Engineer: The target is the Arm DNA-binding domain-containing protein from Pseudomonadota: MLTDKACRQAKGVEKPYKLSDARGLYLYVTPTGFRSWRWKYRFAGKEKRLTFGPYPDITLAKAREQRDDAA

The starting antibody Fv, numbered sequentially along each chain, is: VH: DVKLQESGGGSVKLGGSLKLSCVVSGFTFSEYNMSWVRQTPEKRLELVAVIYHDGKRKYYPDNVKGRFTISRDNAENTLYLQMSSLKSEDTALYYCARFMLRSPVIAYWGQGTSVTVSS VL: DIQLTQSPASLAVSLGQRATISCRASQSVTFDNVQMLHWYQHKPGQPPKLLIKYAKFLNSGVPARFSGSGSGTDFTLNIHPVEEEDTATYYCQHVREYPYTFGGGTKLEIK

Backbone model:
Amino acid sequence: MLTDKACRQAKGVEKPYKLSDARGLYLYVTPTGFRSWRWKYRFAGKEKRLTFGPYPDITLAKAREQRDDAA
Amino acid sequence: DVKLQESGGGSVKLGGSLKLSCVVSGFTFSEYNMSWVRQTPEKRLELVAVIYHDGKRKYYPDNVKGRFTISRDNAENTLYLQMSSLKSEDTALYYCARFMLRSPVIAYWGQGTSVTVSS
Amino acid sequence: DIQLTQSPASLAVSLGQRATISCRASQSVTFDNVQMLHWYQHKPGQPPKLLIKYAKFLNSGVPARFSGSGSGTDFTLNIHPVEEEDTATYYCQHVREYPYTFGGGTKLEIK
């Protein structure tokens, strides 16, 4: 599970990467340091993805709330 | 208490060189990406360089690439812009600028240092 | 390169009324469903001041009478009610991809 410290300290590097929370929520980190919330889930046997907005404007707590509401 | 203080501006002839400095305080400099942004006499804003926190990744738009070099000395809390082969189009007020922590959002700007390129 | 076109170039608004400033991008500035566009206020003799992040998120310390909206290529900064201290030039900036570019500015005067 993510902590708020890990989200805040995530650095942009040459390639984008993700930091996973739980139940399909993760923070996507681009090379510029831009961070956005993504949610991976399955629907009708297919993997789908939603986005919940930028970090830190959308907090970890708010992103978890949106994940749970969408589930 | 974030402070950015530019210096090194002045008048210079076409083709000349000038080095700008920006001394910073009130934050852990080595954690932040930095940039130089200029305001032209026509009041247009232009990004002229970006340097990442590690001091290695850099970006320059095409109109200054090869003529400008951004660098940082994290131990001295100082950002630099080395300008060479200066053109009349480089006449501007040059701002030292800091991004938000790990974000492509410029939130803090200095007062600027003026550069005039004359024939 | 993505170009930003602001309109109007200048406007005069009565104290207490609404100012509406438009910014149009030559191509979408959306990434990951986030609008990669910011708004700045610039008063002569002062550095630019960040107002709005990602089209709609108010920066800390900015009064709630400032707001932003839009998506894709069309964006709006609203100031309501306008106050005398709002006399400034306003710039939009995108950060969708390099080069990060600014709009040409909109000069607001309070009559």
């Amino acid at each position: 599970m993510l902590t708020d410290k890990a989200c805040r300290q995530a650095k942009g590097v040459e390639k984008p990467y993700k930091l996973s929370d739980a139940r399909g929520l993760y923070l996507y980190v681009t090379p510029t340091g831009f961070r956005s919330w993504r949610w991976k889930y399955r629907f009708a046997g297919k993997e789908k993805r939603l986005t919940f907005g930028p970090y830190p404007d959308i907090t970890l707590a708010k992103a978890r709330e949106q994940r749970d509401d969408a589930a | 208490d974030v402070k950015l203080q530019e210096s090194g501006g002045g008048s210079v002839k076409l083709g000349g060189s000038l080095k700008l400095s920006c001394v910073v305080s009130g934050f852990t400099f080595s954690e932040y990406n930095m940039s130089w942004v200029r305001q032209t006499p026509e009041k247009r804003l232009e990004l002229v360089a970006v340097i990442y926190h590690d001091g290695k990744r850099k970006y320059y738009p095409d109109n200054v690439k090869g003529r400008f070099t951004i660098s940082r000395d994290n131990a001295e809390n100082t950002l630099y812009l080395q300008m060479s082969s200066l053109k009349s189009e480089d006449t501007a007020l040059y701002y030292c600028a800091r991004f938000m922590l790990r974000s492509p959002v410029i939130a803090y700007w200095g007062q600027g240092t003026s550069v005039t390129v004359s024939s | 390169d993505i170009q930003l076109t602001q309109s109007p170039a200048s406007l005069a608004v009565s104290l207490g009324q609404r100012a509406t400033i438009s910014c149009r991008a030559s191509q979408s500035v959306t990434f990951d469903n986030v609008q990669m566009l910011h708004w700045y206020q610039h008063k002569p003799g002062q550095p630019p001041k960040l107002l709005i992040k990602y089209a709609k998120f108010l920066n800390s310390g900015v009064p709630a009478r400032f707001s932003g909206s839009g998506s894709g290529t069309d964006f709006t900064l609203n100031i309501h009610p306008v106050e005398e201290e709002d006399t400034a030039t306003y710039y939009c900036q995108h950060v969708r991809e390099y080069p990060y570019t600014f709009g040409g500015g909109t000069k607001l005067e309070i009559k």

Analyst: None of these binders has been made or assayed, so every structure and binding effect here is a prediction.

Engineer: What happens with VH p.Leu101Tyr and p.Arg102Asn in CDR-H3?

Analyst: Both original residues hydrogen-bond through their backbones to target Arg35. VH Arg102 also bonds to the backbone of target Gln9 and lies against target Lys11. The predicted effect is positive, and this mutant becomes the current lead. Both new residues touch target Lys11, and VH Asn102 bonds to the target backbone at Ala10 and Gly12. Removing a positive charge beside the lysine plausibly contributes, though neither mutation is isolated.

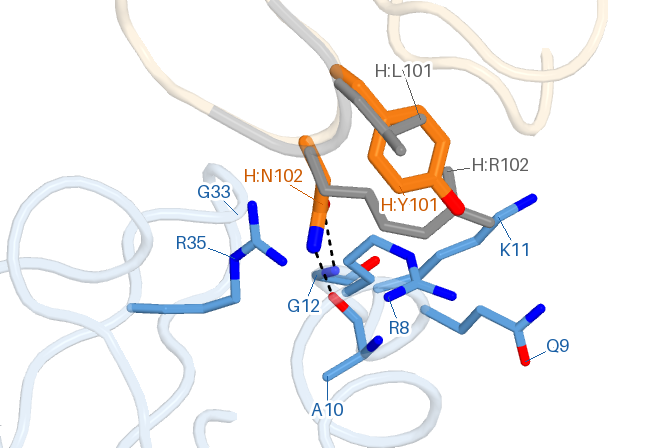
VH p.Leu101Tyr and p.Arg102Asn, with old side chains in gray and new ones in orange, beside target Gln9, Ala10, Lys11, Gly12 and Arg35 in blue. These views use one predicted model apiece and draw its polar contacts as dashes; a bond that most other predictions lack is treated as absent in the text.

Engineer: And VL p.Tyr100Trp in CDR-L3?

Analyst: The tyrosine only grazes target Thr32. This mutation is expected to help, and it joins the current lead. Tryptophan rests against that threonine, probably because its larger ring spans the gap, and VH His53 gains contact with target Lys11.

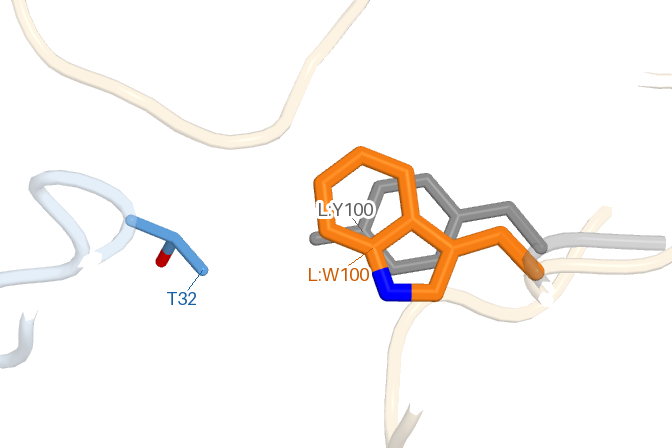
VL p.Tyr100Trp beside target Thr32.

Engineer: What about VH p.Tyr52Phe in CDR-H2?

Analyst: This tyrosine sits against target Thr32. The predicted effect is neutral, so the current lead stays. Phenylalanine keeps the contact, suggesting that the hydroxyl adds little.

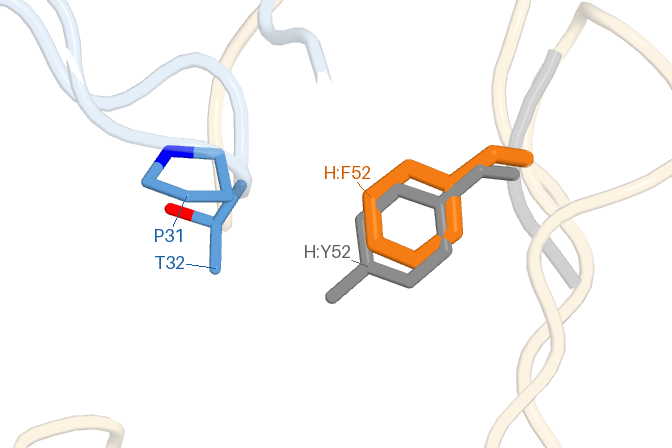
VH p.Tyr52Phe with target Pro31 and Thr32.

Engineer: How does VH p.Asn102Gly fare with VL p.Asp32Thr and p.Phe57Tyr?

Analyst: VH Asn102 bonds to the target backbone at Ala10 and Gly12. VL Asp32, in CDR-L1, forms a salt bridge with target Arg38 and a hydrogen bond with target Ser36. VL Phe57, in CDR-L2, covers target Pro54, Asp57 and Ile58. The combination is expected to hurt and is dropped. Those hydrogen bonds, the salt bridge and the contact with target Ile58 all disappear, so several losses could share the blame.

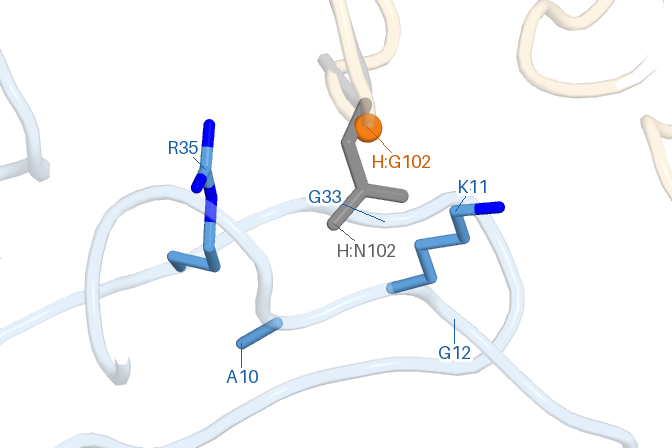
VH p.Asn102Gly near target Ala10, Lys11, Gly12 and Arg35.

Engineer: Suppose VL takes p.Asn33Thr, p.Phe57Arg and p.Trp100His.

Analyst: VL Asn33 skims target Thr51, VL Phe57 covers the loop around target Pro54, and VL Trp100 meets target Thr32. The predicted effect is strongly negative. The arginine gains a salt bridge to target Asp57 but gives up target Ile58, while the histidine finds no lasting contact. VL Asp32 and Tyr54 lose contacts too. The new charge pair apparently cannot repay the lost packing.

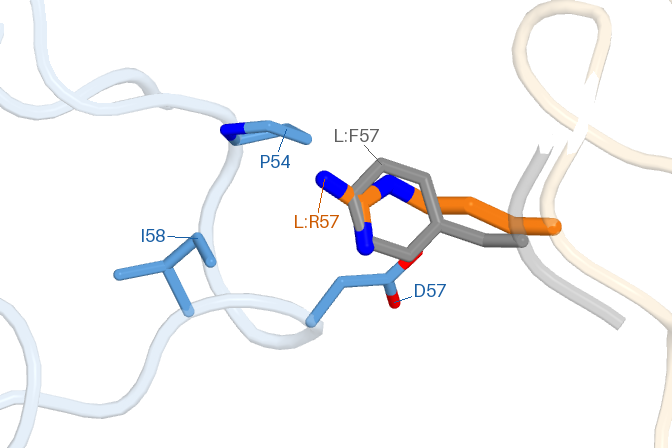
VL p.Phe57Arg with target Pro54, Asp57 and Ile58.

Engineer: What comes of pairing VH p.Tyr52His with VL p.Met36Phe?

Analyst: The tyrosine touches target Thr32, and the methionine, in CDR-L1, touches target Phe34. This pair is expected to hurt badly. Histidine hardly reaches the target. The new phenylalanine still meets target Phe34, but VL Phe31 loses its packing against target Tyr28, Thr30 and Phe34. A rigid ring replacing flexible methionine may displace that neighbor, though either mutation could be responsible.

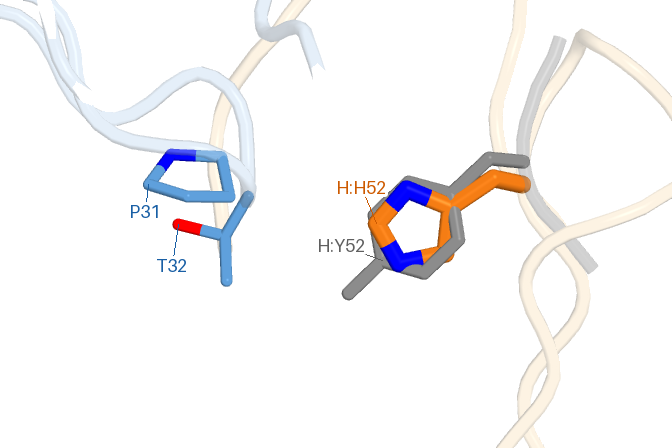
VH p.Tyr52His beside target Pro31 and Thr32.

Engineer: What does VH p.Asn102Ile do alone?

Analyst: The asparagine bonds to the target loop at Ala10 and Gly12 and, through its own backbone, to target Arg35. Here the predicted effect is negative. Isoleucine lies against target Lys11 and Arg35 without those bonds, and VH Tyr101 loses its backbone bond as well. The target loop seems to need a polar partner.

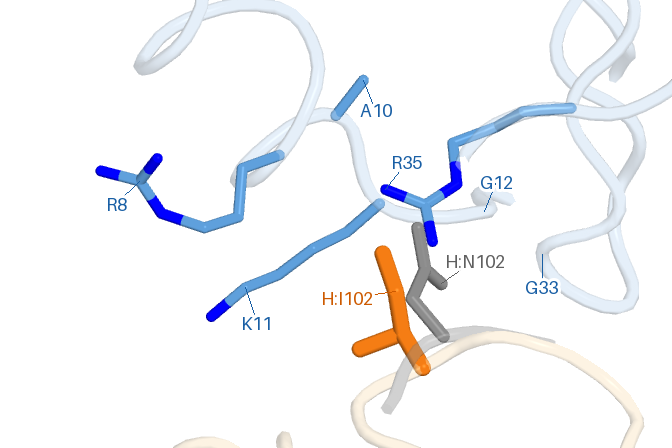
VH p.Asn102Ile among target Ala10, Lys11, Gly12 and Arg35.

Engineer: Consider VH p.Ser103Thr and p.Pro104Trp, plus VL p.Asn33His.

Analyst: In CDR-H3, VH Ser103 brushes target Thr32, Gly33 and Arg35, while VH Pro104 rests on target Phe34. VL Asn33 just reaches target Thr51. The mutant is expected to hurt. Histidine packs against target Thr51, and tryptophan trades the proline's contact for a bond to the backbone of target Thr32. Meanwhile VH Tyr52, His53 and Arg57 lose packing, perhaps because the added bulk shifts CDR-H2.

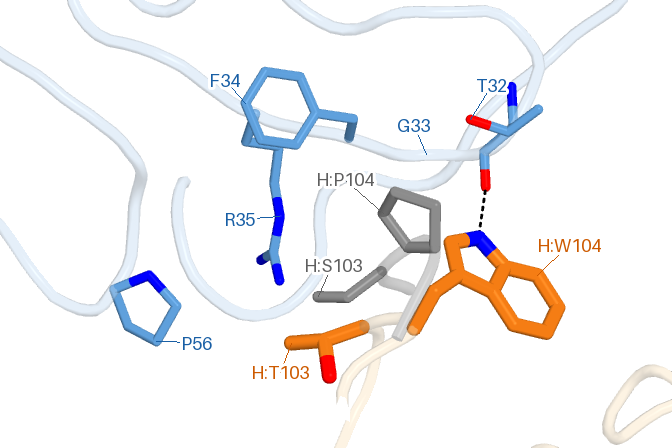
VH p.Ser103Thr and p.Pro104Trp with target Thr32, Phe34, Arg35 and Pro56.

Engineer: And VH p.Arg57Ser in CDR-H2?

Analyst: The arginine hydrogen-bonds to the target backbone at Gly12 and Pro31 and leans on target Val13. Replacing it is expected to hurt. Serine makes no stable contact, presumably being too short to bridge the two target loops.

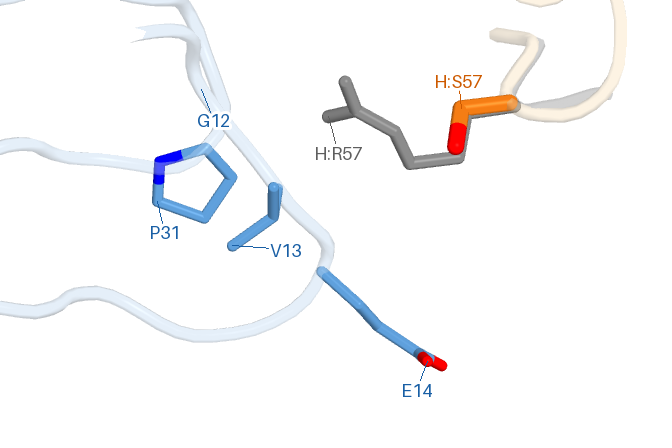
VH p.Arg57Ser near target Gly12, Val13 and Pro31.

Engineer: How about VH p.Asn33Val with VL p.Phe31Leu and p.Phe57Tyr?

Analyst: VH Asn33, in CDR-H1, grazes target Thr32. VL Phe31 lies across target Tyr28, Thr30 and Phe34, and VL Phe57 across target Pro54, Asp57 and Ile58. Little change is predicted, and the current lead stands. Valine has no persistent contact, leucine keeps only target Phe34, and tyrosine loses target Ile58. Gains elsewhere may compensate, including a bond from VH Arg57 to the backbone of target Val13.

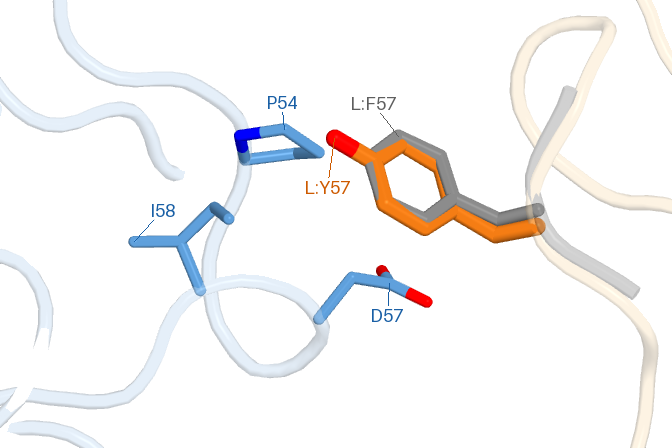
VL p.Phe57Tyr beside target Pro54, Asp57 and Ile58.

Engineer: What if CDR-L1 carries VL p.Asp32Gln and p.Val34Leu?

Analyst: The aspartate engages target Ser36 and Arg38, and the valine fits against target Phe34, Gly53 and Pro54. A large negative effect is predicted. Glutamine touches target Tyr28 and Arg38 but lacks the salt bridge and the bond to target Ser36. Leucine keeps the valine's contacts and adds target Thr51. The lost charge is a likely cause, although the leucine's bulk may also matter.

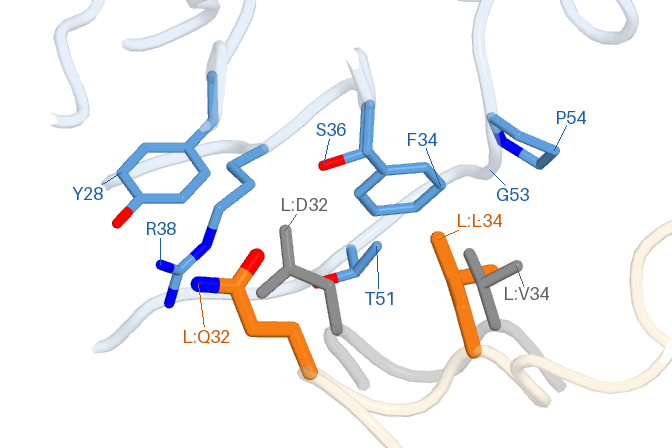
VL p.Asp32Gln and p.Val34Leu with target Phe34, Ser36, Arg38, Thr51 and Pro54.

Engineer: And VL p.Asp32Tyr together with p.Met36Phe?

Analyst: The aspartate pairs with target Arg38 and bonds to target Ser36, while the methionine meets target Phe34. These mutations are expected to hurt severely. The new rings touch target Arg38 and Phe34 respectively, but both of those polar interactions vanish, and VL Phe31 loses target Thr30. Both mutants containing VL Phe36 disturb VL Phe31, which hints at crowding.

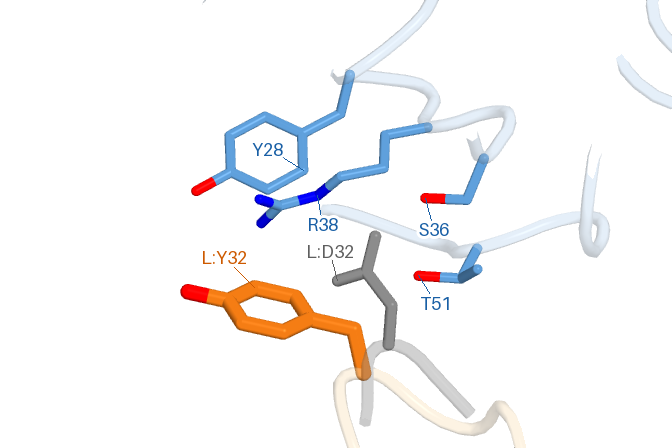
VL p.Asp32Tyr near target Tyr28, Ser36, Arg38 and Thr51.

Engineer: Where does VH p.Ser103Val leave things?

Analyst: The serine has only glancing contact with target Thr32, Gly33 and Arg35. The mutation is expected neither to help nor to hurt, and is not kept. Valine stays similarly peripheral. VH Pro104 gains contact with target Thr32 while VH Tyr101 loses its bond to target Arg35, possibly an even trade.

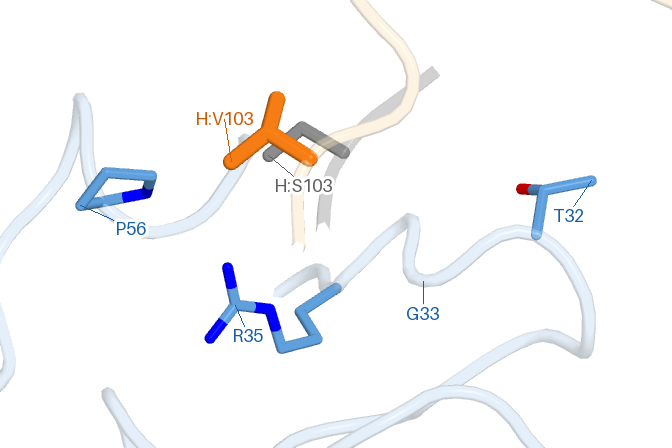
VH p.Ser103Val with target Thr32, Gly33, Arg35 and Pro56.

Engineer: What is the prediction for VH p.Asn102Met?

Analyst: The asparagine lies against target Lys11 and bonds to the backbone on either side of it. The predicted effect is negative. Methionine preserves that packing and the backbone bond to target Arg35, but not the bonds to target Ala10 and Gly12. That points to the asparagine's amide as the useful feature.

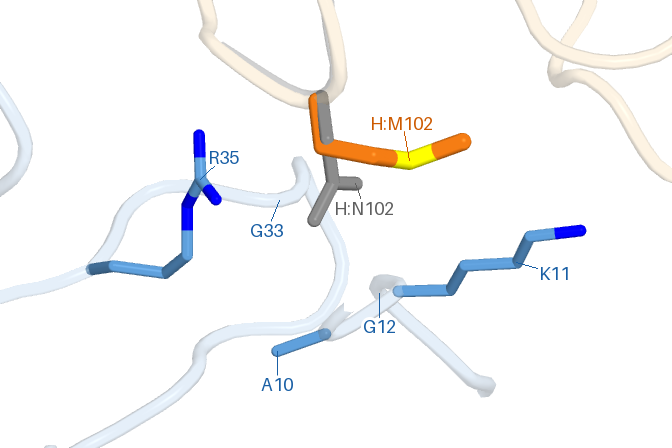
VH p.Asn102Met beside target Ala10, Lys11, Gly12 and Arg35.

Engineer: What about VH p.Tyr52Phe and p.Met100Ser with VL p.Val29Ile?

Analyst: VH Tyr52 touches target Thr32, while neither VH Met100 in CDR-H3 nor VL Val29 in CDR-L1 consistently reaches the target. The set is expected to help, and all three enter the current lead. Phenylalanine keeps the contact, and the other two still have none. VH Asn102 gains a hydrogen bond to target Lys11 and loses one to target Ala10. The contacts do not clearly explain the gain. Since VH p.Tyr52Phe alone is neutral, the other mutations may act indirectly, through loop shape.

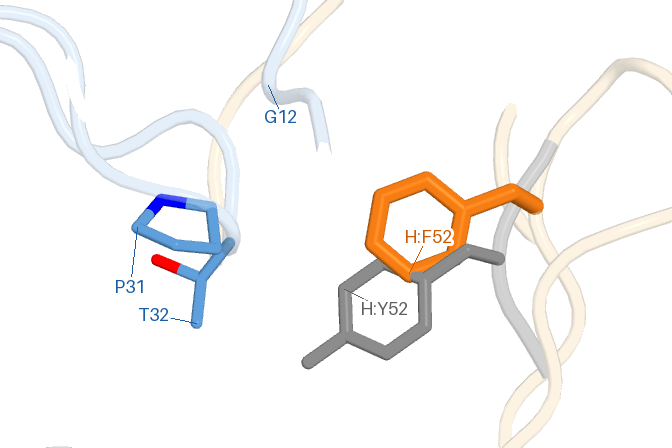
VH p.Tyr52Phe near target Gly12, Pro31 and Thr32.

Engineer: On that background, what does VL p.Phe57Val do?

Analyst: The ring spans target Pro54, Asp57 and Ile58. The predicted effect is strongly negative. Valine merely brushes target Asp57, and hydrogen bonds around CDR-H3 rearrange. Being hydrophobic is apparently not enough without the reach to cover this patch.

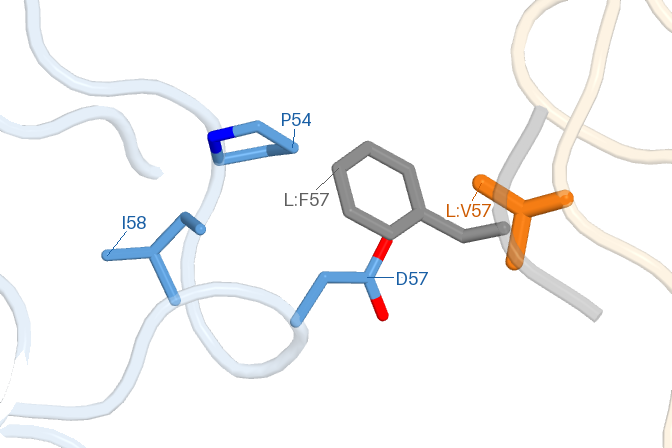
VL p.Phe57Val with target Pro54, Asp57 and Ile58.

Engineer: How do VL p.Met36Trp and p.Tyr54Leu fare?

Analyst: Both original residues lie against target Phe34, and the CDR-L2 tyrosine also meets target Pro54. The pair is expected to hurt greatly. No reliable bound arrangement emerges, so there are no new contacts to interpret. Disrupted packing around target Phe34 is only a guess.

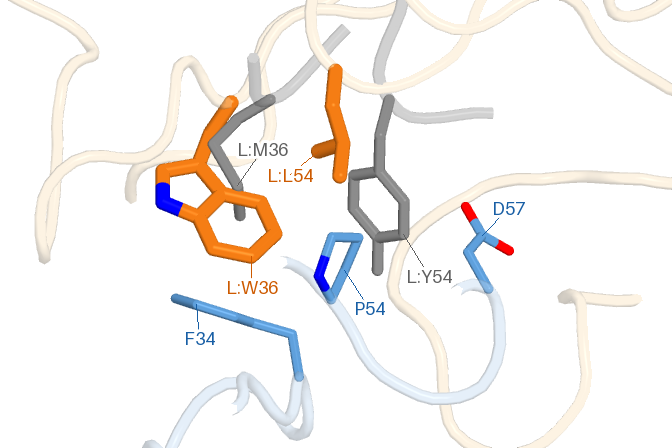
VL p.Met36Trp and p.Tyr54Leu with target Phe34, Pro54 and Asp57.

Engineer: And VL p.Asp32Tyr by itself?

Analyst: The aspartate still bonds to target Ser36 and pairs with target Arg38. The predicted effect is negative, so the current lead is retained. Tyrosine packs against target Tyr28 and Arg38 and keeps the backbone bond to target Thr51, but this seems a poor substitute for the carboxylate's interactions.

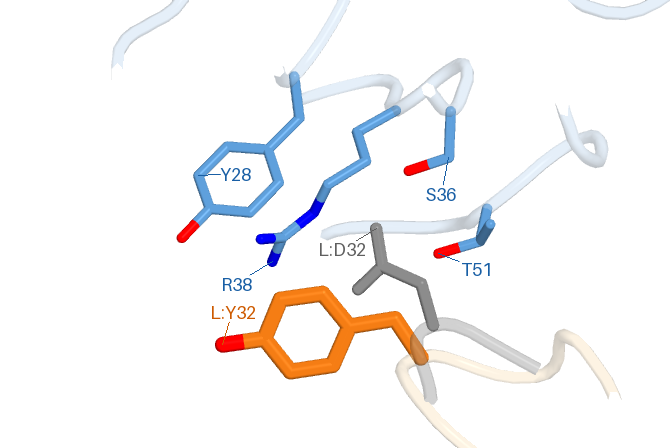
VL p.Asp32Tyr among target Tyr28, Ser36, Arg38 and Thr51.

Engineer: Which design comes out best overall?

Analyst: The current lead, carrying VH p.Tyr52Phe, p.Met100Ser, p.Leu101Tyr and p.Arg102Asn with VL p.Val29Ile and p.Tyr100Trp. Their predicted effect relative to the start is strongly positive, and the interface is modelled with confidence.

Its sequence is: VH: DVKLQESGGGSVKLGGSLKLSCVVSGFTFSEYNMSWVRQTPEKRLELVAVIFHDGKRKYYPDNVKGRFTISRDNAENTLYLQMSSLKSEDTALYYCARFSYNSPVIAYWGQGTSVTVSS VL: DIQLTQSPASLAVSLGQRATISCRASQSITFDNVQMLHWYQHKPGQPPKLLIKYAKFLNSGVPARFSGSGSGTDFTLNIHPVEEEDTATYYCQHVREYPWTFGGGTKLEIK

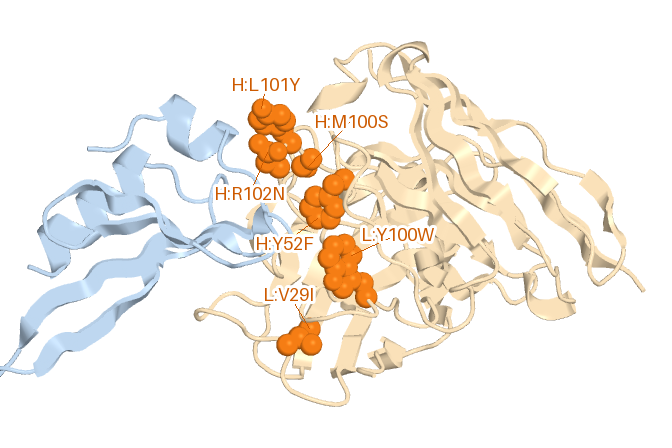
The whole final complex, with the target in pale blue, the binder in pale orange and side chains that differ from the start as orange spheres.

Engineer: What does this target want from a binder?

Analyst: The predictions favor hydrophobic packing around target Phe34 and Pro54, supplied by VL Phe31, Val34, Met36, Tyr54 and Phe57 together with VH Pro104. VL position 57 appears to need an aromatic ring. Tyrosine there and leucine at VL position 31 are tolerated in one combination. Target Thr32 is best served by VL Trp100 and by phenylalanine or tyrosine at VH position 52.

Around that packing, they favor specific polar partners. VL Asp32 offers a carboxylate to target Ser36 and Arg38, and VL Lys53 pairs with target Asp57, though no mutant probes that lysine. VH Arg57 has the length to reach the backbones of two target loops. VH Asn102 brings a neutral amide, bonding in the final model to target Lys11 and the backbone of target Arg8, while VH residues 101 to 103 hydrogen-bond to target Arg35.

The predictions argue against removing the charge at VL position 32, shortening residue 57 in either chain, or putting glycine or a hydrophobic side chain at VH position 102. Less certainly, since the evidence comes from combined mutations, they also disfavor a positive charge beside target Lys11 and bulky aromatic rings at VL position 36 or VH position 104.